# Mutating a nanobody against ribosomal protein uS11

The target is small ribosomal subunit protein uS11 from Bacteria candidate phyla.

Target sequence: MARTAKRTLASGTLFIQATYNNTMVTLADKEGNTVAWSSSGALGFSGAKKGTPFAAAKVGELLGEKAAMMGVKEVDVVIRGVGSGRESALRGFAGKGIEVTRIADDTPVPHNGPRPPKPRRI

Starting nanobody, numbered sequentially along the chain: QLQLVESGGGLVQAGGSMRLSCAASGSISGYLMGWHRQAPGKQRELVAAILNDDAQYDDSVKGRFTISRDNTKNTVYLQMNSLKVEDTAVYYCARYRARYNDYDYWGQGTQVTVSS

Predicted complex (target, then binder):
Amino acid sequence: MARTAKRTLASGTLFIQATYNNTMVTLADKEGNTVAWSSSGALGFSGAKKGTPFAAAKVGELLGEKAAMMGVKEVDVVIRGVGSGRESALRGFAGKGIEVTRIADDTPVPHNGPRPPKPRRI
Amino acid sequence: QLQLVESGGGLVQAGGSMRLSCAASGSISGYLMGWHRQAPGKQRELVAAILNDDAQYDDSVKGRFTISRDNTKNTVYLQMNSLKVEDTAVYYCARYRARYNDYDYWGQGTQVTVSS
């Protein structure tokens, strides 16, 4: 029986997509290939609970474990969505000792108005 | 441009089985591919997704549904066993793109109706 070799990765990008009814977290390498993922539904949360900060934290923790097993030392983080779990997922992930080098918000905004958006504080 | 076309839906009795297929017009190797469903009056929800050999499932379908893929045919499957009336929905195939932090392609959907 052939086994796929475990992926090792020194650094990458963590993507958090938080909606009001789900939190999905993915880890990508520097080429943009997804190497790990999970979601609140996959962890056994159901209905509206899938979008809660508690469920999001559990997804983040799982991705932190997956990243650590792959040897990841640092990530950039990109967050999308307005769900309440955005920060909780990040905190859960960071609790596994992986350095977060930057945080960006790529949540889609309405087509431009006359003023630029205000910077997001982290 | 990638096209995703779902097939295999239809009417099935509760307790029955059905297999959905999602044929892609290009390579899906290395991509996170997912099945979603939307019941009338409800929001679309992720049912299952697979990255290489890592398959994960919404709690509502664990033990009953199996997602798989055949990269040589650029096809993703959803084997649905022990179907319940609450599984009635339009089922959509989608490809996740990490660069966009979102799904970049969706199929048109296939109806699954589970009768009691």

Every structure and binding outcome here is predicted from a computed model, not measured.

## 1. G30Q + L51N

The sequence containing G30Q + L51N is predicted to bind far more loosely than the start, which remains the running best. Binder L51, in CDR2, lies against target T34, V35 and W37, while G30, in CDR1, has no stable partner. The mutant cannot be placed reliably. Putting polar asparagine on a largely hydrophobic patch is a plausible cause, but the mutations are not tested separately.

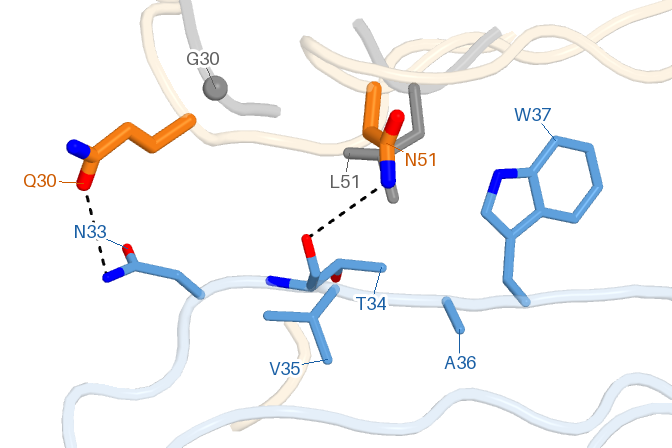
L51N and G30Q near target T34, V35 and W37, with old side chains gray, new ones orange and target residues blue. These views use one predicted model apiece and draw its polar contacts as dashes; the description keeps to bonds found in a majority of the models.

## 2. N101F

N101F is likely a setback for predicted binding. In CDR3, N101 rests on target F15 and R80, and its backbone hydrogen-bonds to Q17. Phenylalanine keeps these contacts and spreads onto target I16 and V78. However, the binder shifts: its D54 gains a salt bridge to target K66, while its Q56 and Y96 lose hydrogen bonds to target S38 and T26. Extra local packing seems to cost fit elsewhere.

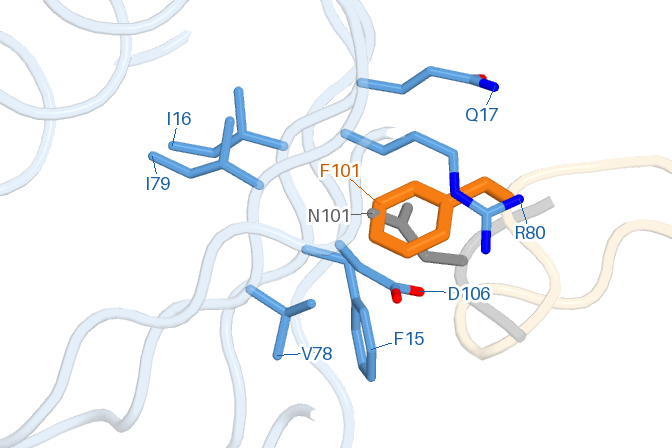
N101F beside target F15, Q17, V78 and R80.

## 3. A98M

In the presence of A98M, modelled binding appears greatly diminished. The methyl group of CDR3 residue A98 sits against target F15, whereas the methionine mutant finds no dependable binding position. The longer side chain may simply lack room.

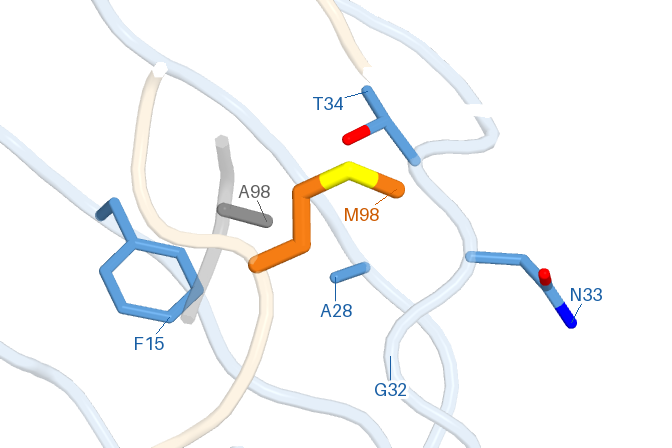
A98M beside target F15, A28 and G32.

## 4. L32M

The sequence containing L32M is predicted to bind far more loosely. CDR1 residue L32 leans on target W37, and with methionine the model gives no trustworthy complex. Both side chains are hydrophobic, so leucine's branched shape may be what suits the tryptophan ring.

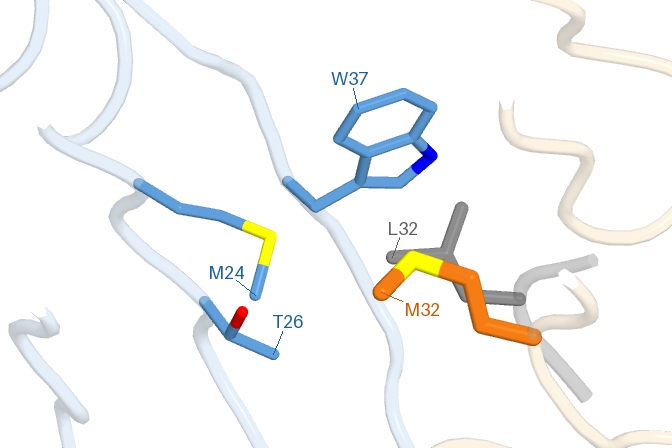
L32M beside target M24, T26 and W37.

## 5. L51W + A98G

L51W + A98G is a predicted setback. Binder W51 keeps target T34 and V35 and hydrogen-bonds to the T34 backbone, but leaves W37. Binder G98 only grazes target F15, where alanine packed.

The binder shifts, bringing its R97 onto target F15, into a salt bridge with D106 and near the like-charged R80. Hydrogen bonds to target S38 and T26 disappear, as does packing on G44. Neither mutation can be blamed alone.

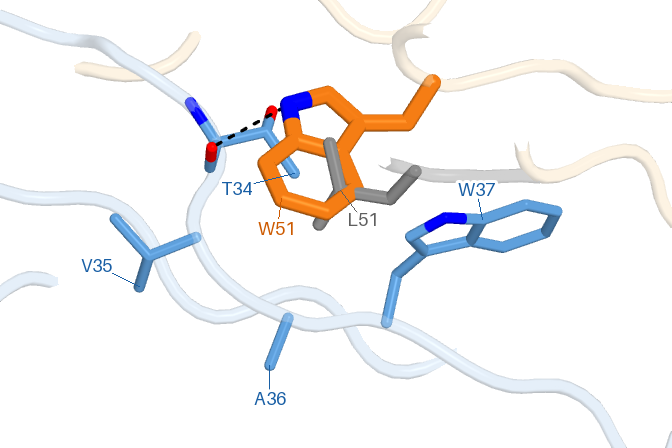
L51W beside target T34, V35, A36 and W37.

## 6. G30N + D102E

With G30N + D102E, computed binding appears greatly diminished. Binder G30 has no lasting contact, but D102, in CDR3, hydrogen-bonds to target Q17 and forms a salt bridge with R80. Glutamate keeps the charge and adds a methylene, which could upset that geometry. This is conjecture, since both positions change and the mutant has no reliable placement.

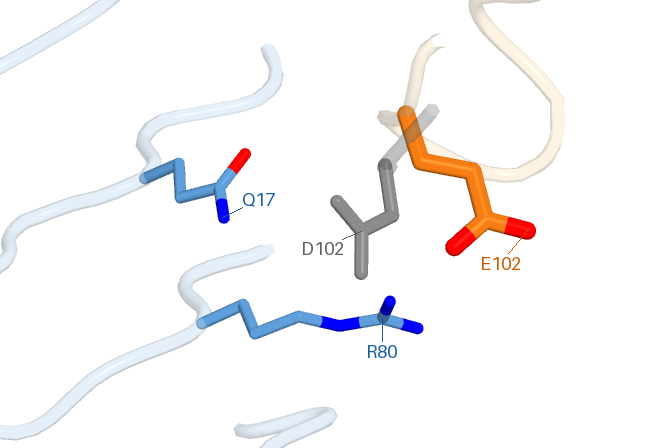
D102E beside target Q17 and R80.

## 7. L32I

The sequence containing L32I is expected to bind more loosely. Isoleucine still meets target W37, and binder R44 and D54 gain hydrogen bonds to target N21 and W37. However, binder L51 leaves target V35, and binder Q56 loses its bond to target S38. Together with L32M, this suggests that position 32 is sensitive to shape, down to where the side chain branches.

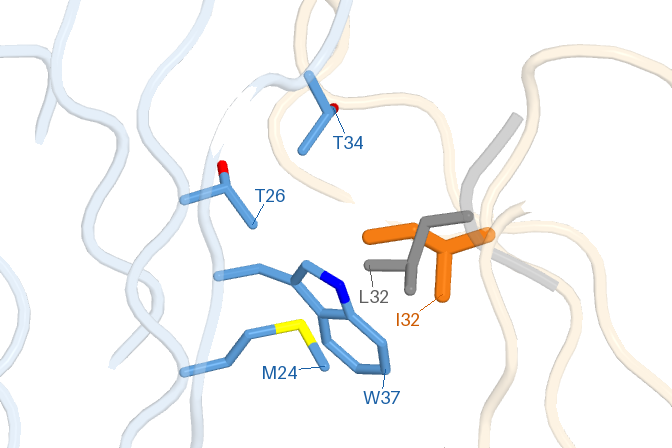
L32I beside target M24, T26, T34 and W37.

## 8. G30N + Y57S

G30N + Y57S is likely an improvement in predicted binding, and both mutations enter the running best. Binder N30 now brushes target T34, while CDR2 position 57 only skims target G41 and A42 as either tyrosine or serine. Binder L51 gains target A36, and binder N101 stops packing against target R80.

These small changes do not clearly explain the gain or show which mutation supplies it. Because G30N is tolerated here, D102E becomes the stronger suspect in mutant 6.

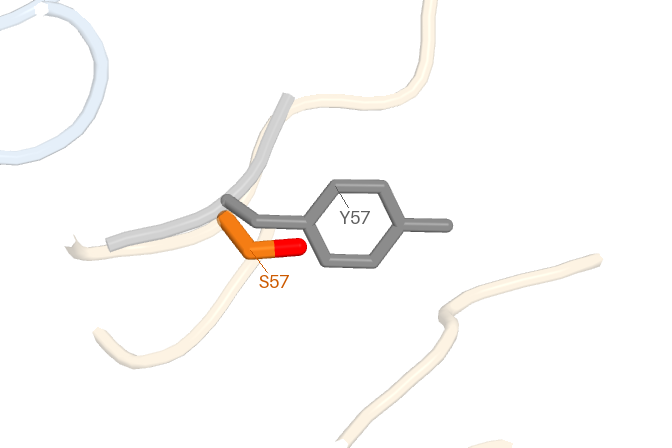
Y57S, with no target residue close enough to be drawn.

## 9. N101R + D102T

In the presence of N101R + D102T, modelled binding appears sharply reduced. In the running best, N101 touches target F15 and bonds through its backbone to Q17, while binder D102 pairs with target R80. The mutant cannot be positioned with confidence. Removing an acid and adding a base near that positive arginine could replace attraction with repulsion.

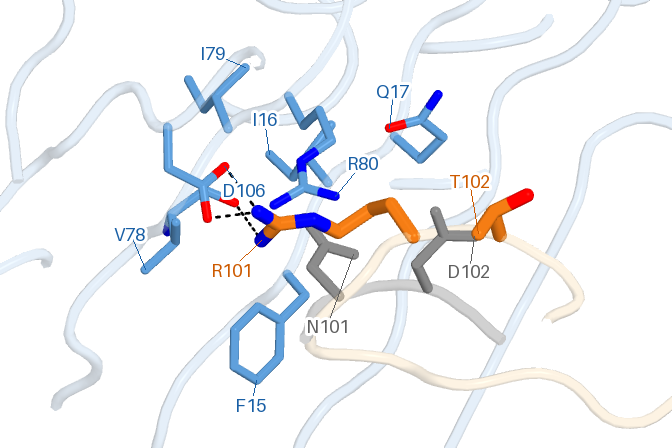
N101R and D102T beside target F15, Q17 and R80.

## 10. Y100P

The sequence containing Y100P is predicted to bind more tightly and becomes the running best. CDR3 residue Y100 offers a backbone hydrogen bond to target R80, whereas proline nestles against target T13 and V78.

The binder also shifts. Its N30 now packs against target N33 and forms a backbone-to-backbone hydrogen bond with T34, and its R97 lies on target F15. In exchange, binder Q56 gives up target S38 and its bond to the W37 backbone. Proline restricts backbone motion, so it may favor a loop shape suited to this arrangement.

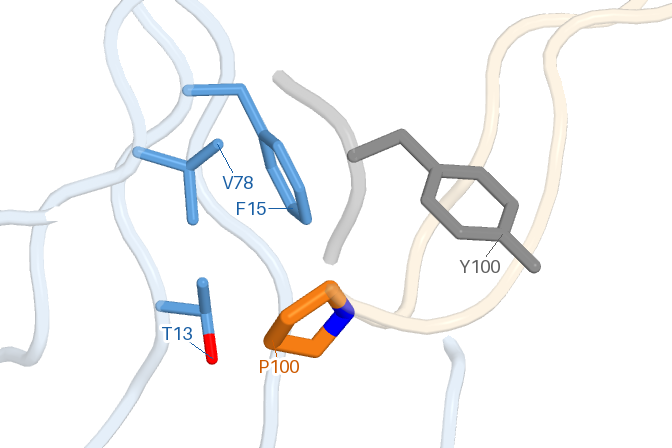
Y100P beside target T13, F15 and V78, with the old binder laid onto the new pose.

## 11. Y103S

Y103S is likely a wash for predicted binding and is not kept. CDR3 residue Y103 only grazes target R121, and serine makes no persistent contact. The large aromatic ring apparently contributes little to this interface.

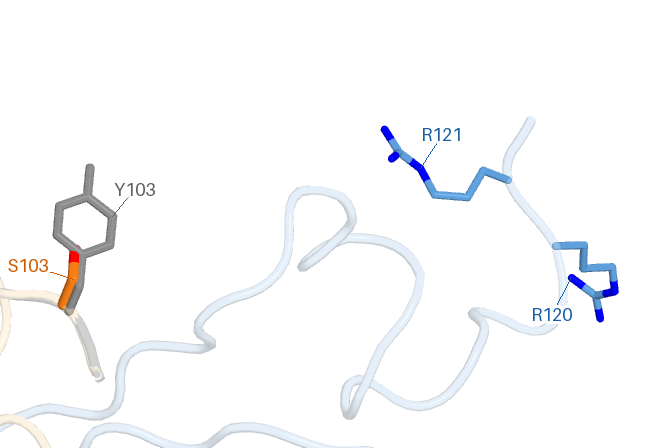
Y103S near target R120 and R121.

## 12. A49E + D104Q

With A49E + D104Q, computed binding appears greatly diminished. CDR2 residue A49 fits against target W37, but glutamate merely brushes target M24. CDR3 residue D104 forms a salt bridge with target R80, which neutral glutamine trades for a faint touch on target D106.

As the binder shifts, its D54 reaches target W37, but its D59 loses target G41 and G44 and its A98 leaves target N33. Either the charge added at a hydrophobic site or the broken ion pair could be responsible.

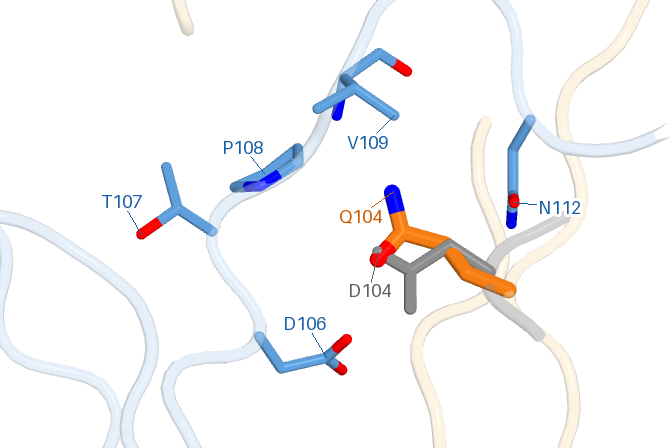
D104Q near target D106, T107 and P108, with the old binder laid onto the new pose.

## 13. A98L

The sequence containing A98L is predicted to bind far more loosely. In the running best, A98 now sits against target G32 and N33. Leucine adds target A28 and T34, and binder Q43 reaches target Y20. Yet binder R99 loses its packing on target E31 and G32, and binder L51 leaves target A36. The larger residue seems to gain contacts by displacing its neighbors.

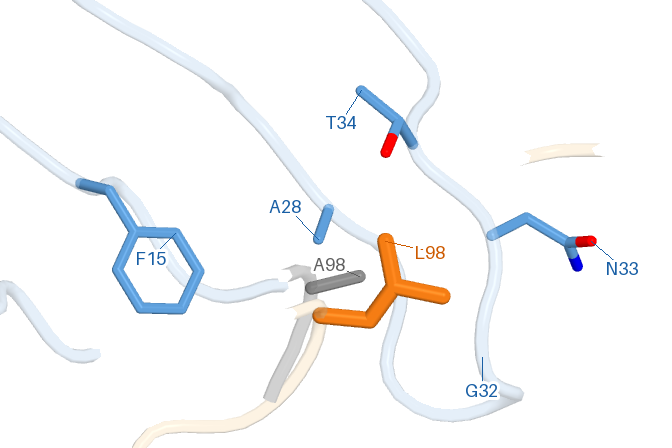
A98L beside target A28, G32, N33 and T34.

## 14. D53N

D53N is a predicted wash and is not carried forward. Neither aspartate nor asparagine at this CDR2 position holds a steady target contact, so the charge probably matters little. Binder K62 gains a hydrogen bond to the backbone of target A42, without evident benefit.

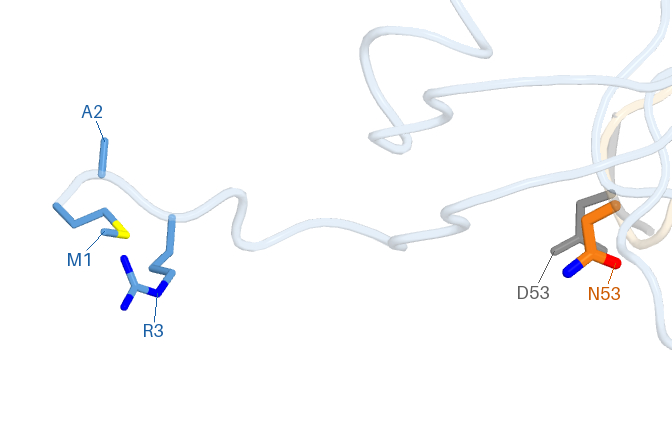
D53N near target M1, A2 and R3.

## 15. A98I

In the presence of A98I, modelled binding appears much weaker. Isoleucine keeps alanine's contact with target G32 but loses N33. Next door, binder R99 loses its packing and hydrogen bond at target E31, and binder D59 leaves target S46. A salt bridge from binder E45 to target K50 does not compensate. Bulk close to the backbone probably fits poorly against this target loop.

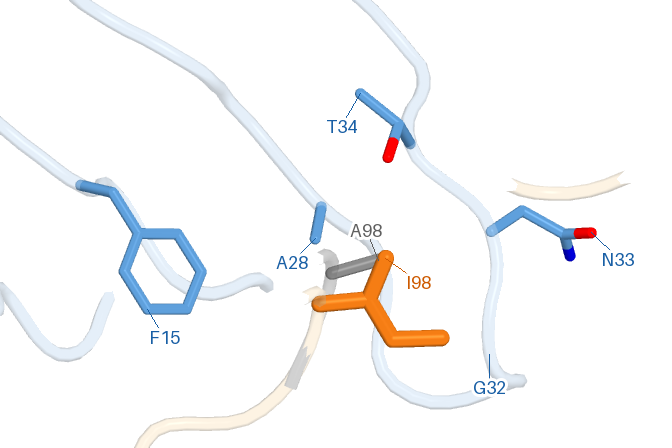
A98I beside target F15, G32 and N33.

## 16. R99K

The sequence containing R99K is predicted to bind about as tightly, so arginine stays. Both CDR3 side chains lie along target E31 and G32. Lysine drops the hydrogen bond to the E31 backbone, while binder E45 gains a salt bridge to target K50. Either long, positive side chain seems adequate here.

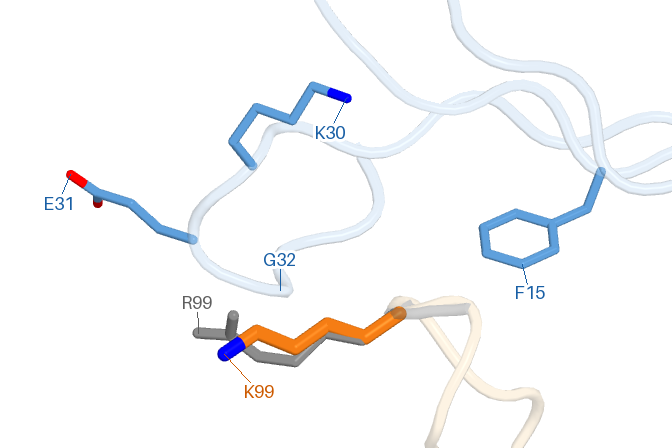
R99K beside target K30, E31 and G32.

## 17. D58Q + P100V

D58Q + P100V is likely a large setback for predicted binding. CDR2 residue D58 packs against target K50 and pairs with its charge, whereas glutamine rests on target G41. Binder V100 exchanges proline's packing on target T13 and V78 for a backbone hydrogen bond to R80.

The binder shifts, its N30 leaving target N33 and T34 and its R97 leaving target F15. This resembles a reversal of mutant 10, although the lost salt bridge may also contribute.

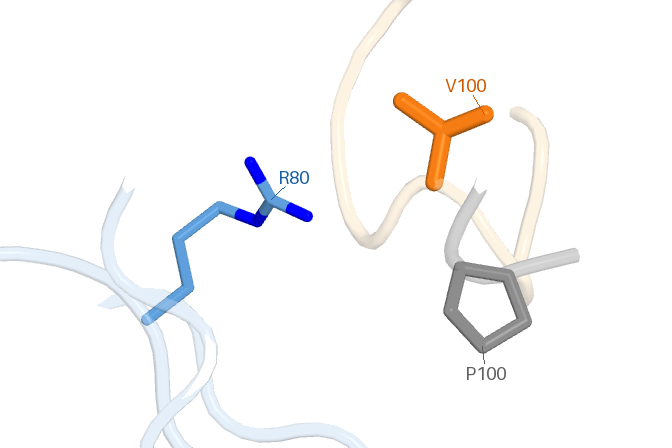
P100V beside target R80, with the old binder laid onto the new pose.

## 18. A98Q

With A98Q, computed binding appears greatly diminished. Glutamine retains alanine's packing on target G32 and N33 and adds hydrogen bonds to the G32 backbone and to T34. However, binder N30 loses target N33 and its backbone bond with T34, and binder L51 loses target A36. Methionine, leucine, isoleucine and glutamine all fare badly here, which points to size more than polarity.

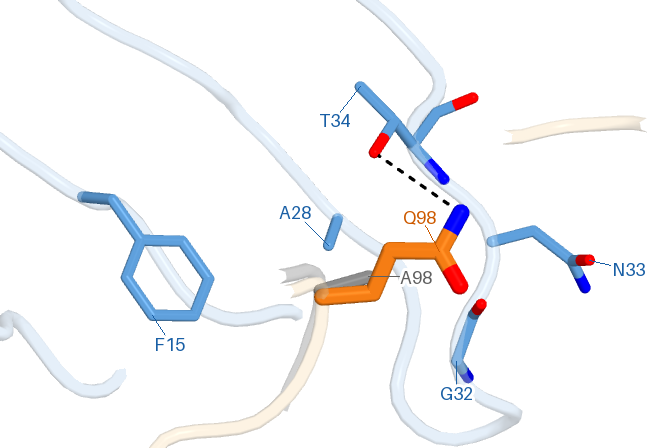
A98Q beside target G32, N33 and T34.

## The best design and what the target wants

The overall best carries G30N + Y57S + Y100P. It is predicted to bind far better than the start, and its interface is modelled with confidence.

Final sequence: QLQLVESGGGLVQAGGSMRLSCAASGSISNYLMGWHRQAPGKQRELVAAILNDDAQSDDSVKGRFTISRDNTKNTVYLQMNSLKVEDTAVYYCARYRARPNDYDYWGQGTQVTVSS

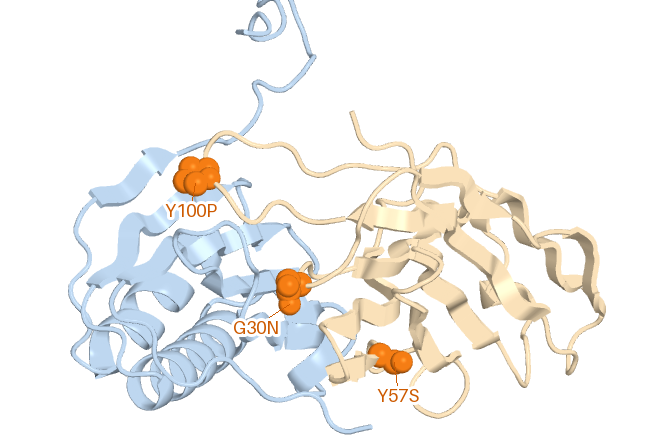
The whole final complex, with the target pale blue, the binder pale orange and the side chains changed by G30N + Y57S + Y100P as orange spheres.

Around target W37 and the stretch leading to it from T34, the predictions favor closely fitted aliphatic side chains: binder L32, A49 and L51. The case for leucine is clearest at 32, where even similar residues do worse, while 49 and 51 change only in double mutants. Binder Q56 also rests on target W37, and binder Y96 covers target M24.

Along the target loop from E31 to T34, they favor a small alanine at binder position 98, arginine or lysine at 99, and an intact backbone hydrogen bond from N30. Proline is preferred at binder position 100, against target T13 and V78. The benefit of N30 cannot be separated from that of S57.

The favored design also matches charges, pairing binder D58 with target K50, binder D104 with target R80, and binder R97 with target D106. Framework residue D59 adds a backbone hydrogen bond to target G41. Binder positions 53 and 103 appear tolerant of the mutations tried.

The predictions argue against enlarging binder position 98 and, less directly, against placing polar groups at 49 or 51 or removing the acids near target K50 and R80. They favor preserving the fit of the whole interface over gaining contacts at one residue at the expense of others.